# Substitutions in a minibinder against CheW

The starting design was a 76-residue minibinder, modelled against the chemotaxis protein CheW from Carboxydocella.

Target: MEVQIVVFRLQNKWYGLYINRVKEIFPLVKITRVPRTPSYILGVINLRGTVVPVLSLHRLFGLPEPLITEESRIIILTEQEGMFGVLADEISSVTKVGEDQIQTDIYEKYIDAFVKLPDRVVMVLKRQFKEELGWGNSKN

Starting binder: QRRRLKWETVTFPAAEDLNPDDYGFDFYENGLNPVDLSDFDDDDFDFGDFEGVRLFLFKLPDGRLQTVYRAAVYDQ

A model of the two together, with the target as the first chain:
């Protein structure tokens, strides 16, 4: 029927996250580096006793490195088996969108849908983003 | 007010640029291979407020390596 998305900015582009994936959002805190990880891993943070990895969507999407400002945010996401964070340049809004605003026949690795808003197009991330990164359990 | 230390483990996505041959040993299939942290320059890596940091490499069936991070944090 209707869905809600969190709209955020990376450089000069607008992205979205389905709200049911978002656990919390807060200003940037120190991220501790972890060696021997993919370049898009910024490191880990201590979120109230849980160690949470933080990703750079800029690096993952091939965008320029961001300037960190007072508008910078960490968005904490949940998926099947845990939490991770992503860095956003700013949070714009939480918006309800109808089916007529959503284009879902998208063949993109990380994008589930485009959402047309009056003043911008929003690229909504896939619901199972970690699977696209190869985060999976080993077998046998 | 009581502070308890607990151990946390995080497995990261596989890294395409990590080659098992660069580590000079055979990897155990389905096993954790410890990384010697003394090989890192302290100026290059800062473990912040995390204690007891341990790193391991895990070799996936397709040959790629995952880093496994283990550290102690205070329960809040």
């Amino acid at each position: 029927m209707e869905v809600q998305i969190v709209v955020f900015r990376l450089q000069n582009k607008w992205y979205g996250l389905y709200i049911n994936r978002v656990k919390e959002i807060f200003p940037l805190v120190k991220i501790t580096r972890v060696p021997r990880t993919p370049s898009y891993i910024l490191g880990v943070i201590n979120l109230r006793g849980t160690v949470v990895p933080v990703l750079s969507l800029h690096r993952l999407f091939g965008l320029p490195e961001p300037l960190i400002t007072e508008e910078s945010r960490i968005i904490i996401l949940t998926e099947q088996e845990g939490m991770f964070g992503v860095l956003a340049d700013e949070i714009s809004s939480v918006t309800k969108v109808g089916e007529d605003q959503i284009q879902t026949d998208i063949y993109e690795k990380y994008i589930d849908a485009f959402v047309k808003l009056p003043d911008r197009v929003v690229m909504v991330l896939k619901r199972q983003f970690k699977e696209e990164l190869g985060w999976g359990n080993s077998k046998n | 007010q009581r502070r308890r230390l607990k151990w946390e483990t995080v497995t990261f996505p596989a890294a395409e640029d990590l080659n098992p041959d660069d580590y000079g040993f055979d990897f155990y299939e389905n096993g954790l291979n410890p990384v010697d942290l003394s090989d890192f320059d302290d100026d290059d890596f800062d473990f912040g407020d995390f204690e007891g940091v341990r790193l391991f490499l895990f070799k996936l069936p397709d040959g790629r390596l995952q880093t496994v991070y283990r550290a102690a944090v205070y329960d809040q």

The binder's first and third strands lay against a largely nonpolar patch around target Val34, Val44, Val51 and Pro53. Its loops covered the target loop from Arg33 to Pro38, and its backbone hydrogen-bonded to target Trp135. Every structure and change in binding here was predicted, not measured. Each trial was compared with the template, meaning the best design up to that point.

## The strands and adjoining loops

For the Gln66Asn variant in trial 1, predicted affinity declined sharply. Binder Gln66, on the third strand, had no steady target contact, and Asn only grazed target Gly136. Yet the pose shifted, and neighbouring binder Thr67 lost its hydrogen bond to the target Arg36 backbone. The contacts left the shift unexplained.

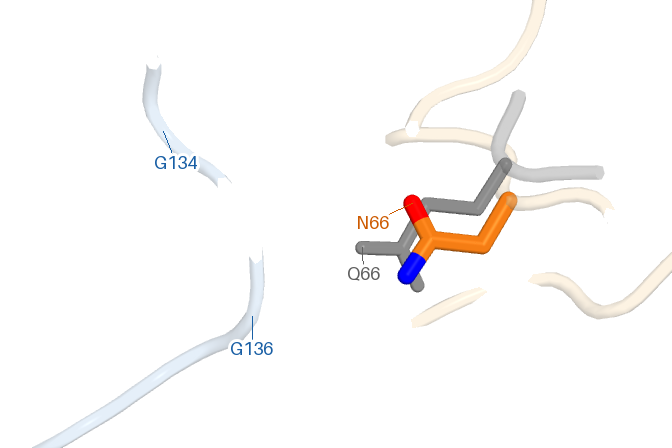
Gln66Asn near target Gly134 and Gly136, with the old side chain gray, the new one orange and target residues blue. These views use one predicted model apiece and draw its polar contacts as dashes; only those that persist from model to model count as bonds in the text.

Under Glu8Asn, Thr11Ile, Asp39Glu and Phe45Tyr in trial 2, the modelled interaction was favoured. Binder Glu8 had only rested on target Val51, whereas Asn, whose amide can both donate and accept, hydrogen-bonded to the backbone of target Gly49 and Val51. In the binder, Glu39 reached target Arg36 for a salt bridge, Tyr45 added a hydrogen bond to target Arg33, and Ile11 kept the backbone bond to target Trp135. No substitution could be credited alone, and all four entered the template.

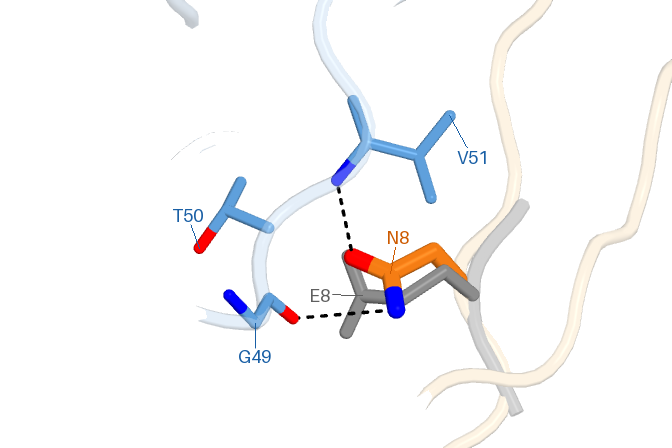
Glu8Asn with target Gly49, Thr50 and Val51.

Ala14Asn, Leu18Val, Leu60Phe and Val73Thr, in trial 3, appeared to impair predicted binding severely. Binder Thr73 hydrogen-bonded to the target Gly49 backbone but gave up valine's packing against target Asn46 and Val51, possibly a poor trade. The other substitutions left their own contacts unchanged, though binder Ile11 lost its bond to target Trp135.

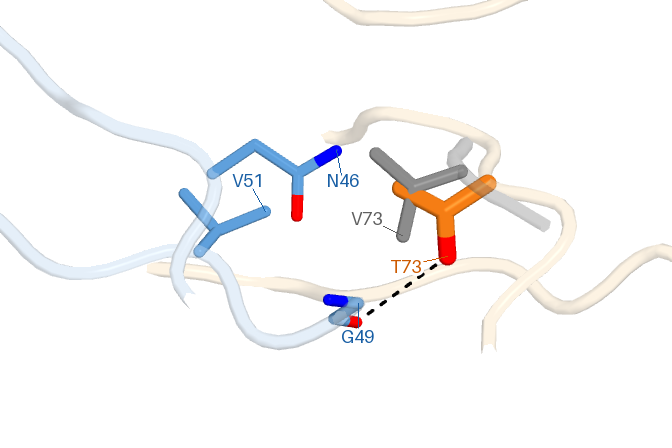
Val73Thr with target Asn46, Gly49 and Val51.

## Around the target's Arg33 to Pro38 loop

With Leu18His, Tyr45Phe, Leu57Ala and Thr67Phe in place for trial 4, predicted engagement was far worse than the template's. No reliable docking emerged, so the new contacts were unknown. The substitutions removed the hydroxyls of binder Tyr45 and Thr67, which had hydrogen-bonded to target Arg33 and the Arg36 backbone, respectively.

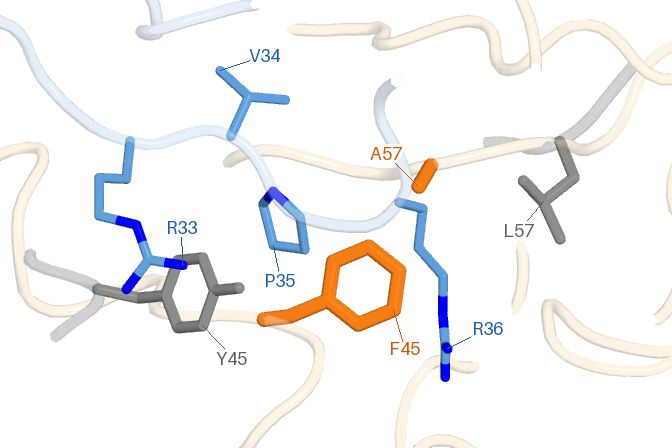
Tyr45Phe and Leu57Ala near target Arg33 to Arg36, with the variant laid onto the template's pose.

In trial 5, the computed interaction between the target and the Pro13Thr, Ala14Asn, Glu39Lys and Tyr45Lys variant suffered. Binder Thr13 and Asn14 found hydrogen bonds to the target backbone, but proline's packing on target Tyr40 and Ile41 disappeared. Neither lysine held a contact, plausibly because their predecessors' partners, target Arg36 and Arg33, were also positively charged.

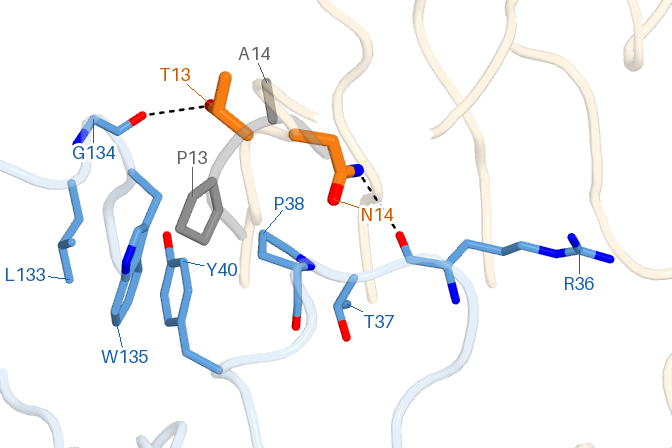
Pro13Thr and Ala14Asn with target Arg36 to Pro38, Tyr40 and Leu133 to Trp135.

Trial 6 looked at Leu55Phe, and the prediction was reduced binding. On the binder's second strand, Phe lay against target Pro35 just as Leu had, while binder Tyr45 lost its hydrogen bond to target Arg33. The extra bulk may have disturbed the packing around this loop.

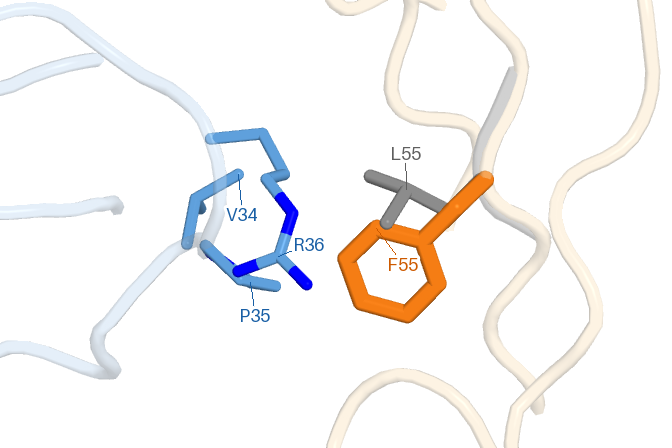
Leu55Phe with target Val34, Pro35 and Arg36.

## The nonpolar patch and its borders

For the Tyr69Phe variant in trial 7, predicted affinity improved. Either ring, projecting from the binder's third strand, contacted target Val34, Val44 and Val51. The likely advantage was shedding a hydroxyl, which is costly to bury among valines. Binder Asp44 also regained a backbone hydrogen bond to target Arg33. This variant became the template.

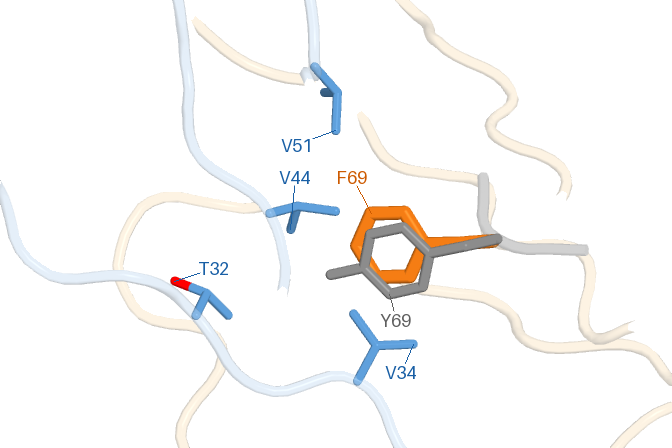
Tyr69Phe with target Thr32, Val34, Val44 and Val51.

Under Phe40Tyr, Asp44Gln, Tyr45Phe and Thr67Glu in trial 8, the modelled interaction was strongly disfavoured. Again no trustworthy pose emerged, and again binder Tyr45 and Thr67 had both been replaced. Since the starting design had docked with Phe45, losing Thr67 was a reasonable suspect, though never isolated.

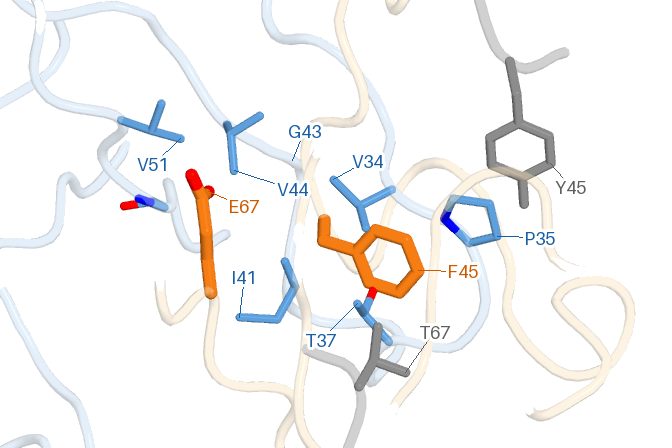
Tyr45Phe and Thr67Glu near target Val34, Pro35, Thr37 and Ile41, with the variant laid onto the template's pose.

Asn8Gln, in trial 9, appeared to weaken predicted binding. The longer amide kept the hydrogen bonds to the backbone of target Gly49 and Val51, but binder Lys6 left target Gly49 and binder Tyr74 lost its backbone bond to target Asn46. Accommodating the extra methylene may have displaced those neighbours.

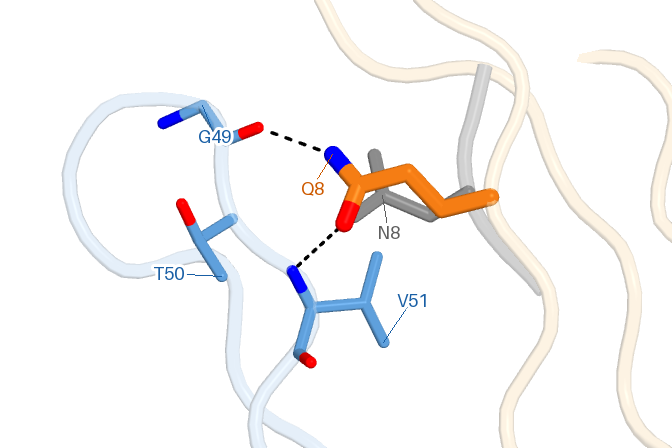
Asn8Gln with target Gly49, Thr50 and Val51.

With Phe12Tyr, Asp44Tyr, Tyr45His and Phe69Leu in trial 10, the target was predicted to be engaged far less well than by the template. Binder Tyr44 took over the loop contacts that His45 dropped. However, binder Tyr12 lost target Val44 and Pro53, and binder Leu69 reached only target Val44, suggesting a poorly filled nonpolar patch.

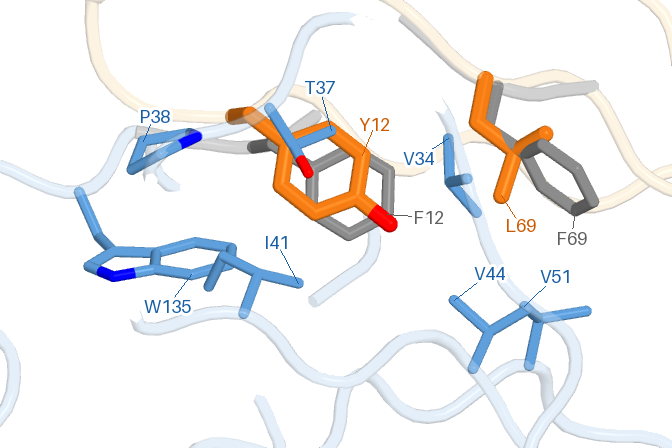
Phe12Tyr and Phe69Leu with target Val34, Thr37, Ile41, Val44, Val51 and Trp135.

In trial 11, the computed interaction with the Ile11Ala, Pro13Lys, Leu18Tyr and Phe69Leu variant suffered badly. Binder Ala11 lost the backbone bond to target Trp135, and flexible Lys13 merely brushed the surface proline had packed against. Binder Tyr18 stayed on target Arg36, while Leu69 again fell short of target Val34 and Val51.

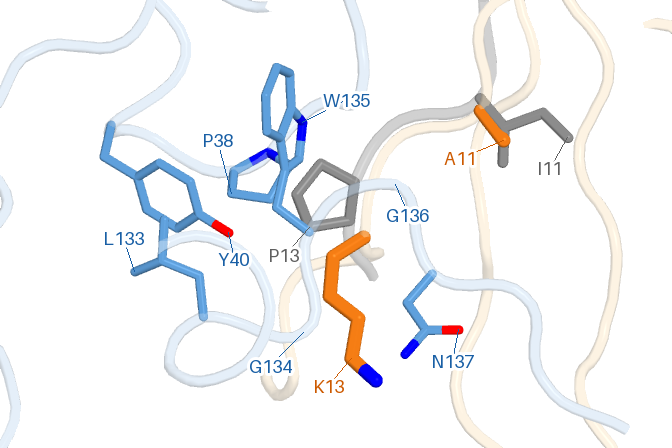
Pro13Lys and Ile11Ala with target Pro38, Tyr40 and Leu133 to Asn137.

Trial 12 combined Tyr45His, Leu55Trp, Thr67Ile and Phe69Ile, and the prediction was reduced binding. Binder His45 still hydrogen-bonded to target Arg33, and binder Trp55 spread onto target Val34. But binder Ile67 had no hydroxyl for the target Arg36 backbone, and Ile69 touched only target Val34, again covering less than the ring.

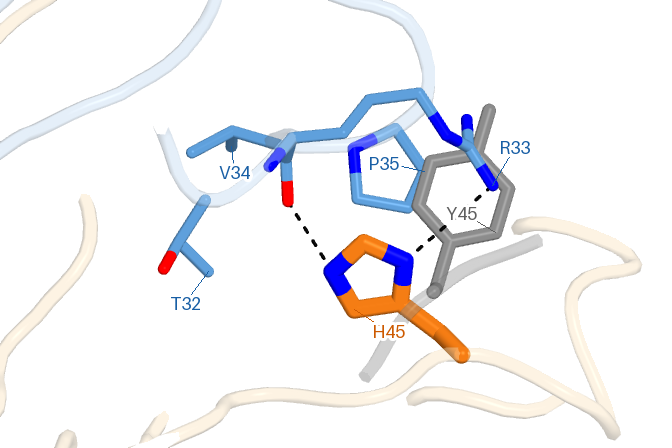
Tyr45His with target Thr32 to Pro35.

For the Ile11Trp, Asp46Thr, Phe50Ile and Val73Ile variant in trial 13, predicted affinity fell steeply. Binder Phe50 had spanned target Thr32, Val44, Ile45 and Val51, but Ile retained only Thr32, a plausible source of the loss. Binder Ile73 dropped target Gly49, Trp11 kept the bond to target Trp135, and Thr46 remained marginal.

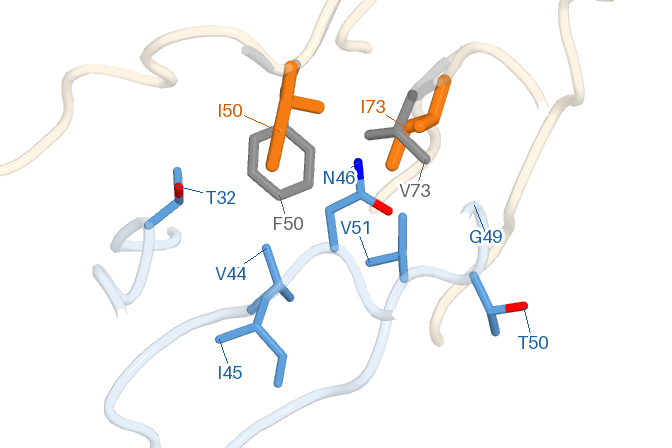
Val73Ile and Phe50Ile with target Thr32, Val44 to Asn46 and Gly49 to Val51.

## The Trp135 edge and the loop contacts

Under Asn8Phe, Ile11Val, Pro13Gln and Phe47Leu in trial 14, the modelled interaction was disfavoured. Binder Phe8 still packed on target Thr50 and Val51 but could not make the amide's hydrogen bonds. Binder Val11 and Gln13 bonded to the backbone of target Gly136 and Gly134, respectively, abandoning target Trp135, and binder Leu47 left target Pro35.

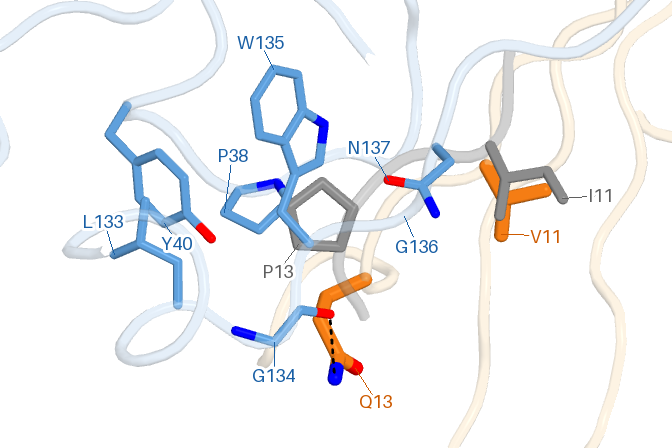
Pro13Gln and Ile11Val with target Pro38, Tyr40 and Leu133 to Asn137.

Ile11Tyr, Phe40Asp, Asp44Tyr and Tyr45Glu, in trial 15, appeared to impair predicted binding. Binder Asp40 and Glu45 formed salt bridges with target Arg36 and Arg33, respectively, but such exposed pairs may not have repaid the lost aromatic packing. Binder Tyr11 lost the backbone bond to target Trp135, and Tyr44 held no contact.

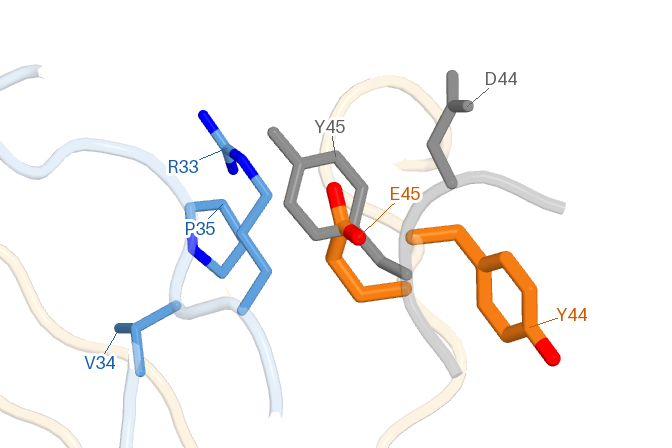
Tyr45Glu and Asp44Tyr with target Arg33, Val34 and Pro35.

With Ala15Asp in place for trial 16, predicted engagement was far poorer than the template's. The binder's loop alanine had sat against target Pro38, whereas Asp only skimmed target Arg36 to Pro38, and the pose moved. A larger, charged group probably fitted badly against the proline ring.

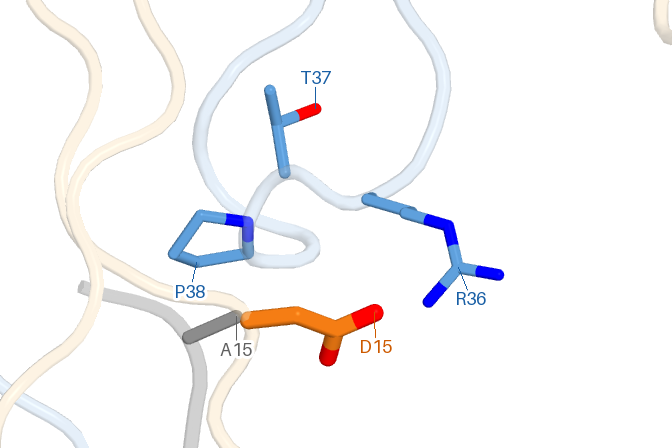
Ala15Asp with target Arg36, Thr37 and Pro38.

In trial 17, the computed interaction with the Phe40Arg, Asp44Ile, Phe50Ile and Leu55Phe variant suffered heavily. Binder Arg40 and Ile44 held no contacts, the former perhaps repelled by target Arg36, while binder Phe55 lay on target Val34 and Pro35. In a shifted pose, binder Ile50 touched only target Asn46, and binder Phe47 moved into much of the vacated site.

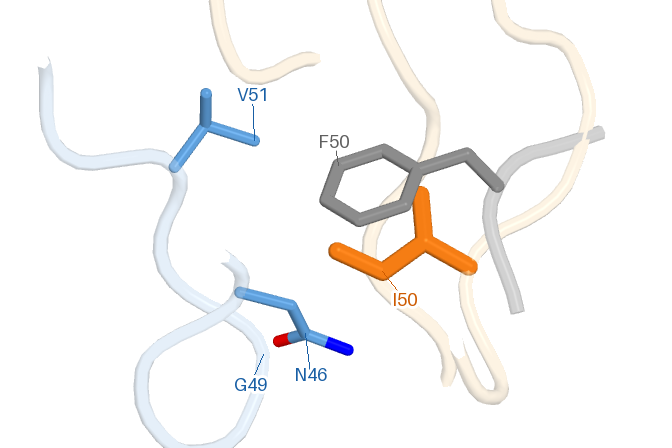
Phe50Ile with target Asn46, Gly49 and Val51, with the template laid onto the new pose.

Trial 18 looked at Phe40Tyr alone, and predicted binding was about the same. The binder's ring stayed on target Pro35 and exchanged packing on target Arg36 for a hydrogen bond, apparently an even trade. The template was kept.

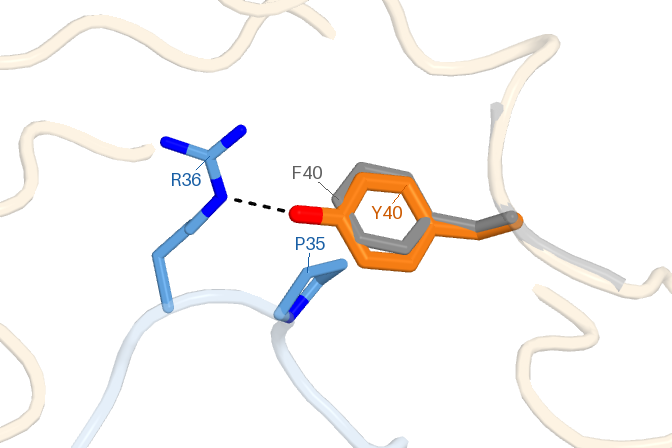
Phe40Tyr with target Pro35 and Arg36.

## The whole interface

The best design came from trial 7 and carried Glu8Asn, Thr11Ile, Asp39Glu, Phe45Tyr and Tyr69Phe. Its interface was confidently modelled, and it was predicted to bind far better than the start.

Final binder: QRRRLKWNTVIFPAAEDLNPDDYGFDFYENGLNPVDLSEFDDDDYDFGDFEGVRLFLFKLPDGRLQTVFRAAVYDQ

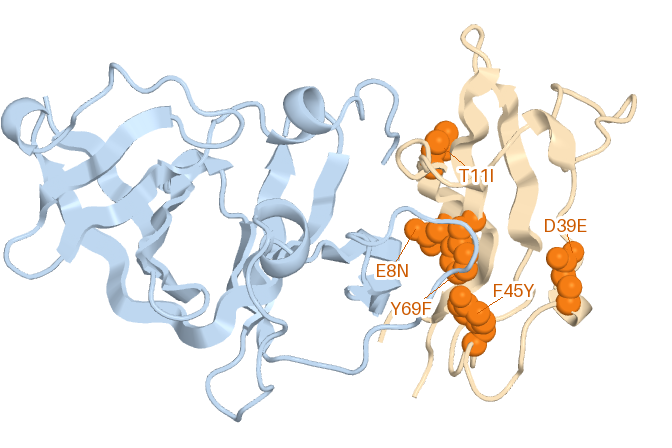
The final complex, with the target pale blue, the binder pale orange and side chains that differ from the start as orange spheres.

The predictions favoured phenylalanines at binder positions 12, 50 and 69, covering the target's valine-rich patch. Around it they favoured a short amide at binder position 8 for the target backbone, and compact nonpolar residues at binder Pro13, Ala15 and Val73. Along the target's arginine-bearing loop, the preferred binder had Phe or Tyr at 40, Tyr45, Leu55 and the hydroxyl of Thr67, while Ile11 anchored its backbone to target Trp135.

Single substitutions argued against a hydroxyl at binder position 69, extra length at 8, a larger ring-bearing residue at 55, Asp at 15 and shortening Gln66. Combined substitutions argued, less certainly, against aliphatic replacements for the central rings, positive charges facing the target's arginines, and giving up packing for new polar contacts.